Improving a minibinder against a periplasmic heavy metal sensor

The target is a periplasmic heavy metal sensor from a Prevotellaceae bacterium: MSMKTYKRLNWLQRATCAIVIMVAAMAGMYAQPKGERFSPEQFRVHLEGYISHEAGLTASEGKAFFPLFHEMKEKQHKLQDKIFRLKRNGPASNASDKDFATAVLNIKSLEVKKAELEEQYYKKMCKAIPARKVYLAMKAEDRFHRKMLRDFKRRGSRK

The starting binder has 82 residues and four helices: MELEERILRRISPELGLTEYNQDIVRRFFRLRREKRAEEGEESEEEEEEELEELALLLALILAFHPPNPDDEVIEAAEEAAA

The predicted pose of the binder on its target:
């Protein structure tokens, strides 16, 4: 097994654990009749409800916070997709050293842009609602992710 | 596989998945297929319905989470292994 195979297996192992935890979490959060499509709106409502409860957001605070939260995520995803496509469509193997330098720096510039975008949105969030609640919302999102991943793993462990 | 691509084509437009997120779902399909081949899993009909539910859940998490899942997956995998 090569270094590439080891890295790929490790990443895939992590993804499998995440999926197992998600299924278990969905069983506890999301009850749907057999055959009905999973609803992105229901997932969004559940995520927002969890964050609001854990951070103590009022209704008006949620209306100010969640548009910024989702807009930030959407823009981050677009930047990450650009980075992905640049890595996939990199220079030909016989390209010049200058072409490789340009490719590397273009990717790193987008990574910086993504981090700056995140900072700008958190500044907006701290102006829109109390910064204490922004901090709590950030931690609540982390707990939501870990709860979903943990619950998914427990379902997979019974196999 | 044709089943896996059919599922991905069905869920991707609904969720607006980026190419990056679609690539992650494809990697999940490959890992699951490899693990099930090692274990000798059976029922194809139950597997298709289960596979689509799992893929949809993963796609939703990717759509609502930061686009750097390696750090989150590492933390969660370590907790799940404990």
């Amino acid at each position: 097994m090569s270094m590439k195979t080891y890295k790929r297996l490790n990443w895939l192992q992590r993804a499998t654990c995440a999926i197992v935890i998600m299924v278990a979490a969905m069983a506890g959060m999301y009850a749907q009749p057999k055959g009905e499509r999973f609803s992105p709106e229901q997932f969004r409502v559940h995520l927002e409800g969890y964050i609001s409860h854990e951070a103590g957001l009022t209704a008006s605070e949620g209306k100010a916070f969640f548009p910024l939260f989702h807009e930030m995520k959407e823009k981050q995803h677009k930047l990450q997709d650009k980075i992905f496509r640049l890595k996939r469509n990199g220079p030909a193997s016989n390209a010049s050293d200058k072409d490789f330098a340009t490719a590397v720096l273009n990717i790193k510039s987008l990574e910086v842009k993504k981090a700056e975008l995140e900072e700008q949105y958190y500044k907006k969030m701290c102006k829109a609602i109390p910064a204490r609640k922004v901090y709590l919302a950030m931690k609540a999102e982390d707990r939501f992710h870990r709860k979903m991943l943990r619950d998914f793993k427990r379902r997979g462990s019974r196999k | 596989m044709e089943l896996e691509e059919r599922i991905l084509r069905r869920i991707s437009p609904e969720l607006g998945l980026t190419e990056y997120n679609q690539d992650i779902v494809r990697r999940f399909f490959r890992l699951r297929r490899e693990k099930r081949a090692e274990e000798g899993e059976e029922s194809e009909e139950e597997e298709e319905e289960e596979l689509e539910e799992l893929a949809l859940l993963l796609a939703l998490i990717l759509a609502f989470h930061p686009p750097n899942p390696d750090d989150e997956v590492i933390e969660a995998a370590e907790e799940a292994a404990a």

All structures and binding effects described here are computed, not measured.

The site is mostly helical. The binder's third helix lays Leu56, Leu60, Ile61 and Phe64 against a hydrophobic patch that includes target Phe38, Pro40, Phe43, Leu47 and Met148. Its second helix and nearby loops meet a more polar stretch around target His77, Gln80 and Asp81, while its fourth helix reaches target His145, Leu149 and Lys153. Every replacement is made in the binder, on the running best, which at first is the starting design.

The variant with Ile11 to Lys, Leu56 to Tyr and Leu58 to Gln, set against the running best, is predicted to be a far weaker binder. Leu56 rests on target Phe38, while Ile11 and Leu58 have no lasting contact with the target. The variant cannot be placed reliably, so its contacts are unknown. Tyrosine may crowd the patch, or the two polar replacements may loosen the binder's own fold.

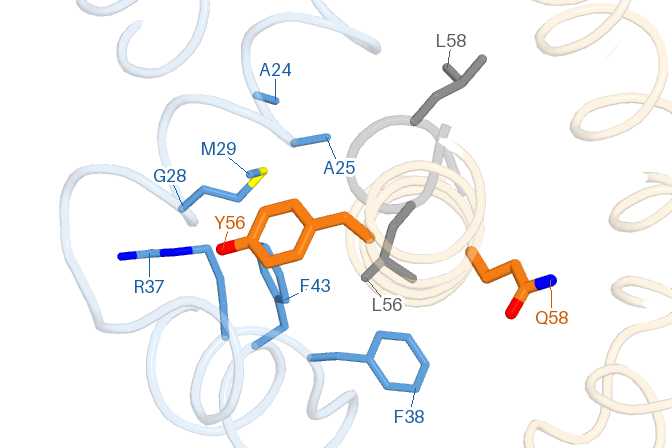
Leu56 to Tyr and Leu58 to Gln near target Arg37, Phe38 and Phe43, with old side chains gray, new ones orange and target residues blue. Only one of the repeated predictions is pictured each time, with dashes for its possible hydrogen bonds; the text counts only contacts that most of the models share.

Due to Leu57 to Arg, Pro67 to Phe and Ala77 to Ile, the modelled interaction is severely undermined. Of the original residues, only Pro67 steadily touches the target, from a loop lying against Gln76, His77 and Gln80. No dependable complex emerges. Trading a rigid proline for a bulky ring could distort that loop, but the three effects cannot be separated.

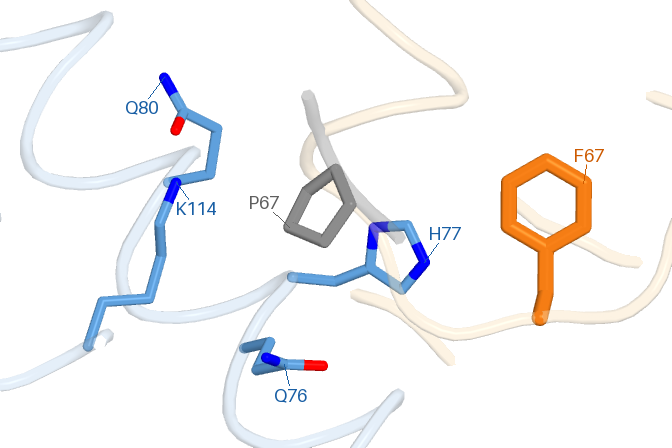
Pro67 to Phe, overlaid on the earlier pose, with target Gln76, His77 and Gln80.

Glu19 to Asp, Leu57 to Glu and Ala77 to Ile together give what is predicted to be a much poorer binder than the running best. Glu19, in the second helix, lies against target Phe84 and Arg85 and forms a salt bridge with Arg88. The variant's position is uncertain, and the old contacts do not identify the cause. Like the previous variant, it puts a charge at position 57, amid the third helix's hydrophobic residues.

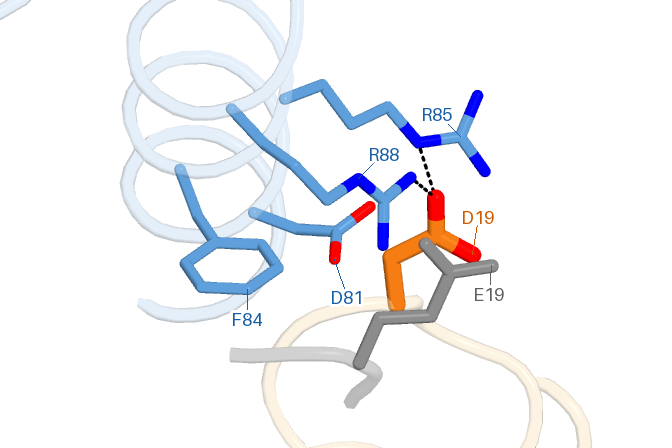
Glu19 to Asp with target Asp81, Phe84, Arg85 and Arg88.

In terms of predicted binding, combining Arg10 to Thr, Leu62 to Phe and Pro67 to Ala is a step backward. Arg10 has no steady target partner, but the backbone of Leu62 hydrogen bonds to target His77, which Pro67 also touches. With no trustworthy placement, one can only suggest that added bulk and a looser loop disturb the fit at the end of the third helix.

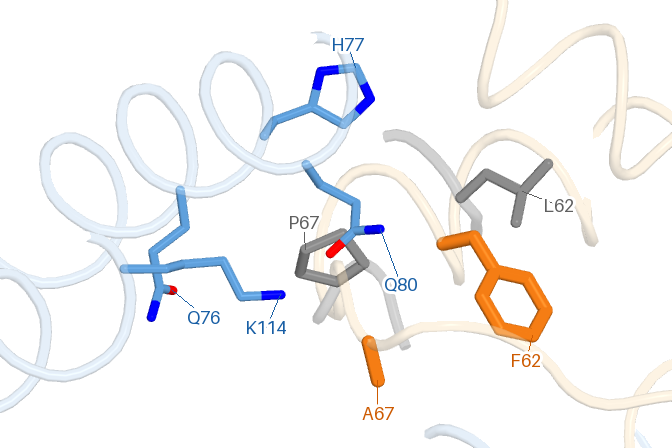
Pro67 to Ala and Leu62 to Phe with target Gln76, His77 and Gln80.

The Leu60 to Phe variant is computed to bind more weakly than the running best. Leu60 nestles among target Phe38, Pro40 and Phe43, and the variant finds no convincing way to sit on the target. Both side chains are hydrophobic, so shape is the probable issue: a recess that suits branched leucine may not admit a larger, flat ring.

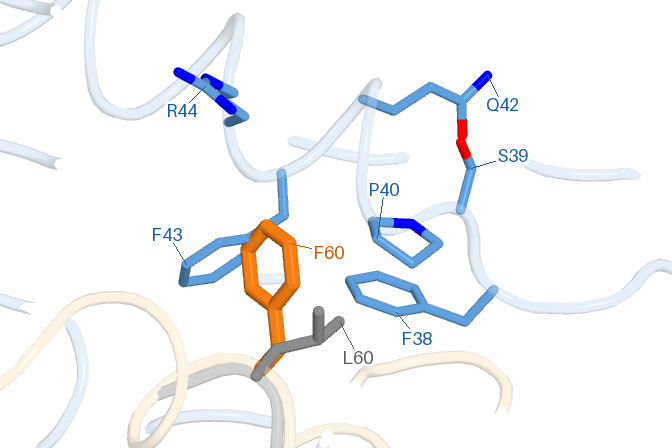
Leu60 to Phe, overlaid on the earlier pose, with target Phe38, Pro40 and Phe43.

With Glu14 to Asp, Leu54 to Asp and His65 to Glu, the predicted strength of the interaction is essentially undisturbed. The shorter Asp14 nearly loses touch with target Pro40. Position 54 trades packing on target Phe152 for a salt bridge to Arg155, and position 65 stays against target His145 but loses its hydrogen bond there. The binder shifts, bringing its Ile61 onto target Phe152. Gains and losses seem to cancel, and the replacements are not kept.

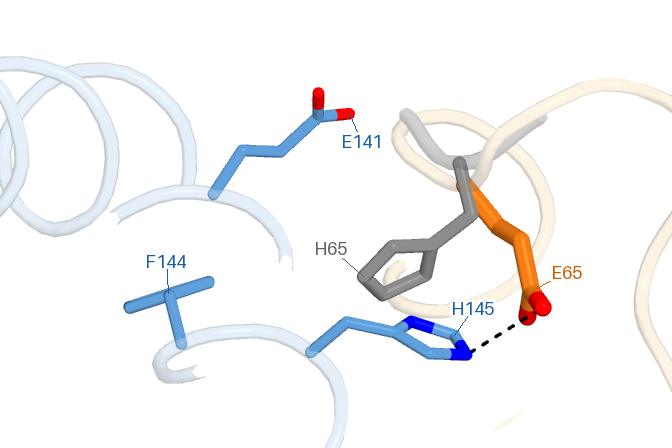
His65 to Glu with target Glu141, Phe144 and His145.

Glu19 to Tyr, Glu50 to Leu and Phe64 to Leu are expected to make a far poorer binder than the running best. Glu50 only grazes target Lys159, but Phe64 sits among target Phe43, Arg44, Leu47 and His70. The new arrangement is unresolved. Leucine may underfill that pocket, and tyrosine cannot reproduce the salt bridge from Glu19 to target Arg88.

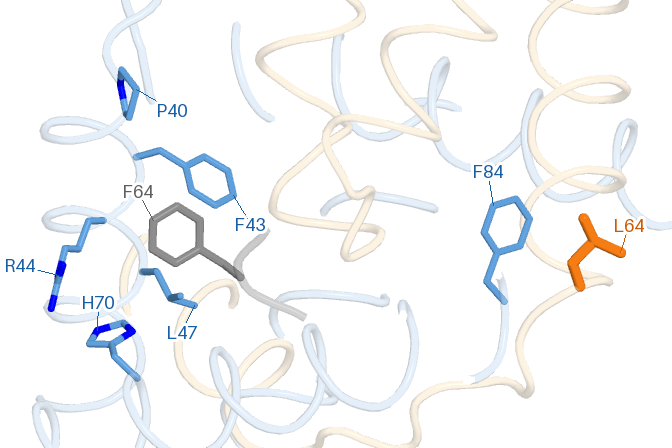
Phe64 to Leu, overlaid on the earlier pose, with target Phe43, Arg44, Leu47 and His70.

For modelled binding, the set of Leu54 to Gly, Leu60 to Tyr and Glu79 to Ala is a step down from the running best. Leu54 touches target Phe152, whereas Glu79 has no regular partner, and the variant yields no reliable complex. Glycine removes a side chain and tends to destabilize helices. Tyrosine again puts a ring at position 60, which fits the phenylalanine result without independently confirming it.

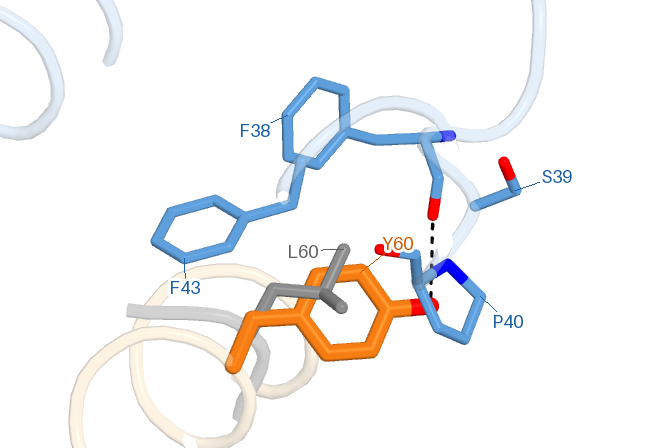
Leu60 to Tyr with target Phe38, Pro40 and Phe43.

The variant carrying Tyr20 to Ala, Leu54 to Val and Ile61 to Tyr is a weaker predicted binder than the running best. Tyr20 lies along target Gln80 and Phe84, and Ile61 against target Phe43 and Met148. How the variant sits is unclear. Alanine and valine may give up useful surface, while tyrosine may push too much bulk into the hydrophobic patch.

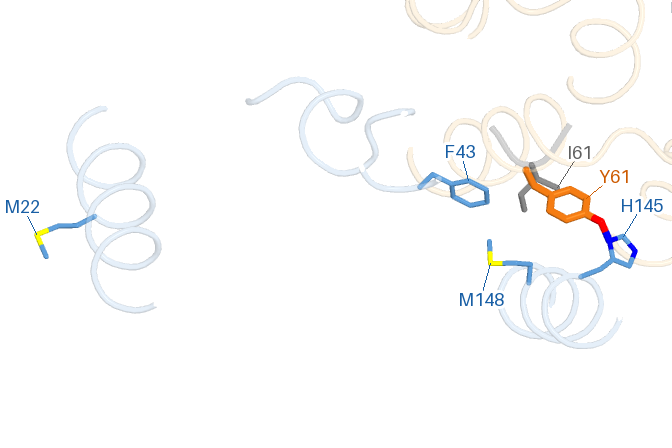
Ile61 to Tyr with target Phe43, His145 and Met148.

Due to Arg30 to Glu, Arg36 to Tyr and Pro66 to Trp, the computed interaction is greatly undermined. Neither arginine, both in the second helix, holds a steady target contact, while Pro66 leans on target Lys73. There is no credible new complex to inspect. Tryptophan could deform the loop, though removing two positive charges from an already acidic binder may also matter.

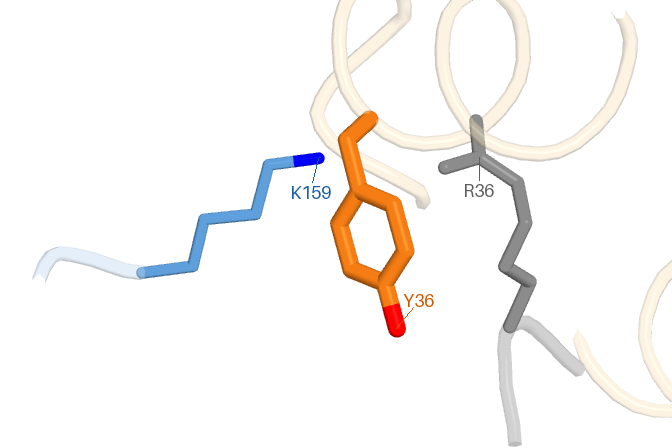
Arg36 to Tyr, overlaid on the earlier pose, with target Lys159.

Asn21 to Asp gives what is predicted to be a far better binder than the running best. Asn21, in the second helix, only brushes target His77, whereas Asp21 presses against it and forms a hydrogen bond. Aspartate is nearly the same size, but its charged carboxylate is a stronger acceptor, which plausibly anchors the histidine. The binder also shifts: Arg32 bonds to the backbone of target Gly156, and Pro66 settles on target Gln76 and His77. Meanwhile His65 loses its hydrogen bonds to target His77 and His145, and Pro67 leaves target Gln76. This variant becomes the running best.

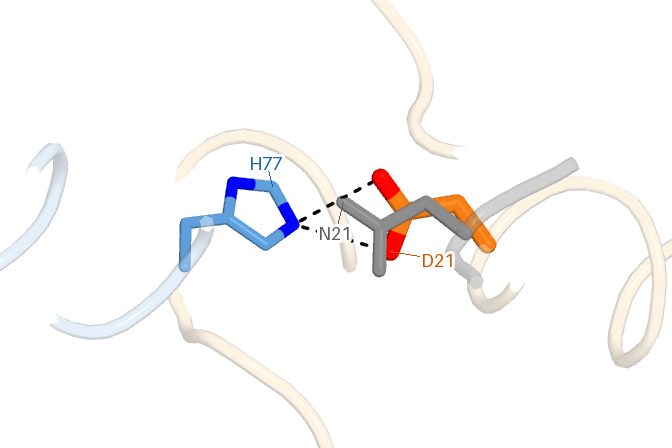
Asn21 to Asp with target His77.

In terms of expected binding, Tyr20 to Arg, Ala63 to Val and Ala77 to Ile together are an improvement. Arg20 preserves the tyrosine's contacts with target Gln80 and Phe84 and the backbone hydrogen bond to Asp81. Val63, like alanine, just skims target His77. In the fourth helix, Ile77 rests on target Phe152, which alanine scarcely reaches, although binder Val73 and Ala76 come off target Leu149. The added hydrophobic contact may help, but Ile77 also appears in two much weaker variants and cannot take the credit alone. All three replacements are carried forward.

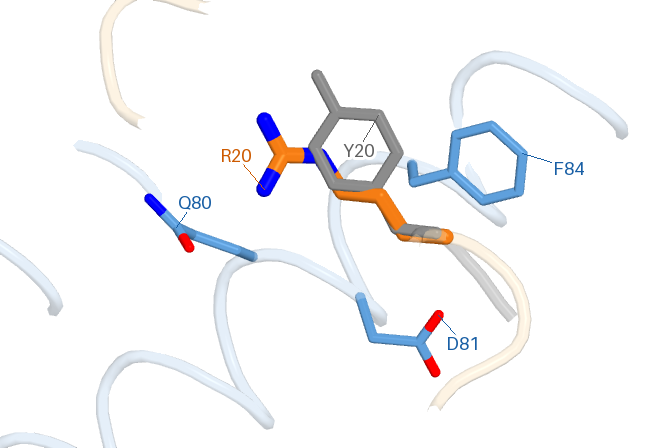
Tyr20 to Arg with target Gln80, Asp81 and Phe84.

The variant with Glu50 to His, His65 to Phe and Asn68 to Ile, set against the running best, is modelled as a stronger binder. His65 touches target His145 and hydrogen bonds to Glu141. Phe65 gives up that bond but fits among target Phe43, Leu47, Glu141, Phe144 and His145, a largely nonpolar pocket suited to its ring. In the same loop, Ile68 reaches target His145 and Leu149, where asparagine has no steady hold. His50 bonds to the backbone of target Arg155, a residue that glutamate hardly meets. Together these gains appear to outweigh binder Ile61 leaving target Phe43, and all three join the running best.

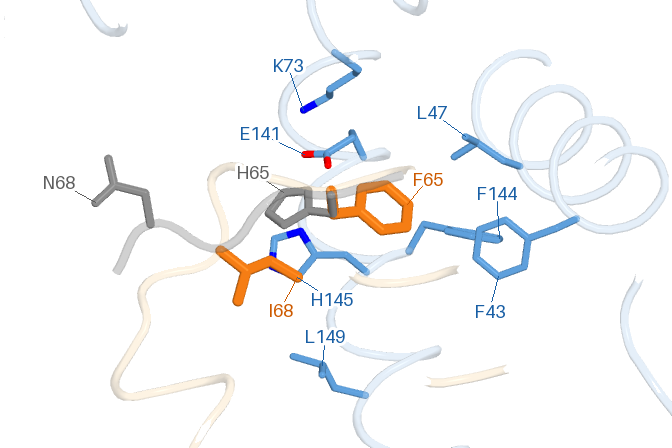
His65 to Phe and Asn68 to Ile with target Phe43, Leu47, Phe144, His145 and Leu149.

Due to Asp23 to Asn, Leu62 to Phe and Phe64 to Tyr, the predicted interaction is badly undermined. Position 23 still lies on target Phe84, and position 62 remains at the fringe of target His77. Tyr64 keeps target Phe43, Leu47 and His70, loses Arg44 and gains a backbone hydrogen bond to Lys73. Binder Leu57 gains target Phe43, but binder Pro66 and Ile68 lose target Lys73 and Leu149, respectively. The extra hydroxyl may displace the loop, though these modest changes do not fully explain so large a drop.

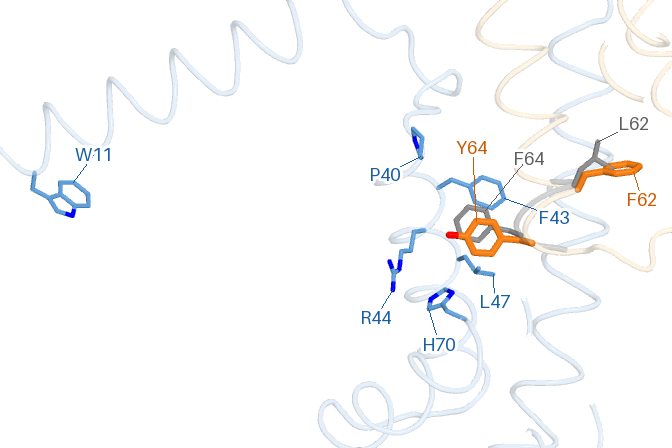
Phe64 to Tyr and Leu62 to Phe with target Phe43, Arg44, Leu47 and His70.

Leu57 to Gln leaves the binder on par with the running best in predicted affinity. Leu57 now lies against target Phe38, Asp151 and Phe152. Glutamine keeps only Phe152 of these and adds a hydrogen bond to target Arg155, while binder Val63 slips off target His77. The polar bond seems to offset the lost packing, and leucine is retained.

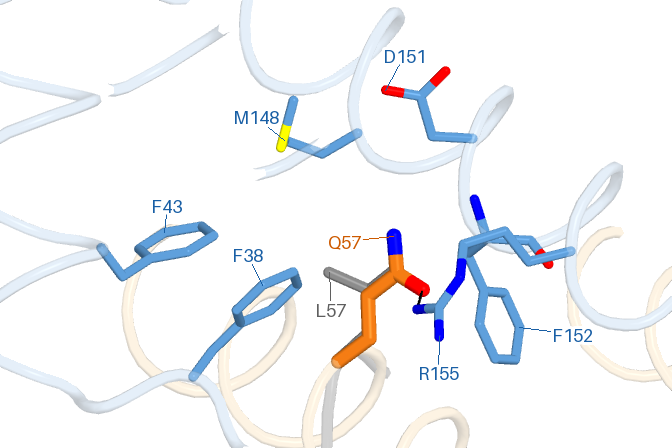
Leu57 to Gln with target Phe38, Asp151, Phe152 and Arg155.

For computed binding, the combination of Glu19 to Asp, Ile24 to Phe and Leu31 to Ala is neither a gain nor a loss. Asp19 maintains the contacts with target Asp81, Phe84 and Arg85 and adds a salt bridge to Arg88, which Glu19 no longer makes. Positions 24 and 31 stay out of the interface, while binder Leu60 loses target Phe38 and binder Ile77 loses target Phe152. The variant is not kept, but it suggests that Asp19 alone does not explain the earlier loss alongside Glu57 and Ile77.

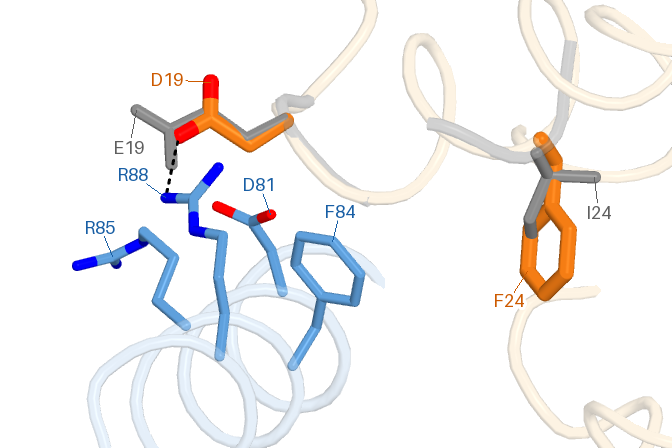
Glu19 to Asp and Ile24 to Phe with target Asp81, Phe84, Arg85 and Arg88.

The Leu54 to Glu variant is predicted to be a weaker binder than the running best. Leu54 now rests on target Arg155 and Gly156. Glutamate hydrogen bonds to that glycine's backbone, but binder Arg32 loses its own bond there, and binder Leu57 comes away from target Phe38. Since aspartate at 54 is tolerated in an earlier combination, the cost probably lies in these displaced contacts more than in charge itself. Leucine stays.

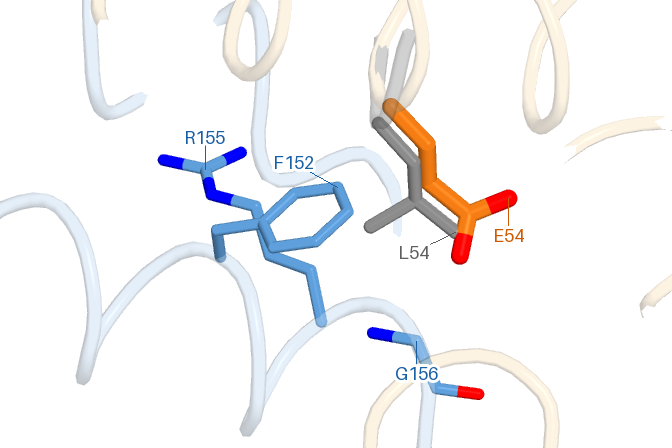
Leu54 to Glu with target Phe152, Arg155 and Gly156.

The best design overall, predicted to bind far better than the start, carries Tyr20 to Arg, Asn21 to Asp, Glu50 to His, Ala63 to Val, His65 to Phe, Asn68 to Ile and Ala77 to Ile: MELEERILRRISPELGLTERDQDIVRRFFRLRREKRAEEGEESEEEEEEHLEELALLLALILVFFPPIPDDEVIEAIEEAAA

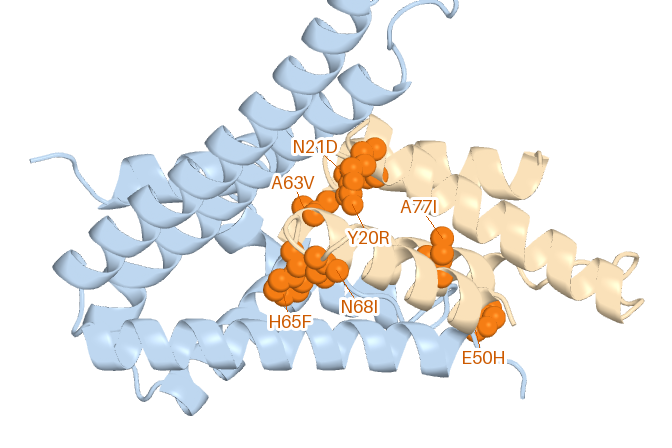
The final complex, with the target pale blue, the binder pale orange and side chains that differ from the start as orange spheres.

Against this target, the predictions favor a closely fitted hydrophobic center with polar anchors around it. The clearest preference is aspartate at binder position 21, facing target His77. Leu60 and Phe64 cover the patch around target Phe43, and positions 19 and 20 lie along target Phe84, with either acid tolerated at 19 and tyrosine or arginine at 20. Hydrophobic residues at 65, 68 and 77 extend the interface over target Phe144, Leu149 and Phe152, and His50 bonds to the target backbone, though these are supported only as parts of combinations.

The predictions disfavor an aromatic ring at binder position 60 and glutamate at 54. Less directly, they argue against replacing Phe64, Pro66 or Pro67, or placing a charge at 57. They also suggest that a new hydrogen bond or salt bridge need not help when it costs existing packing.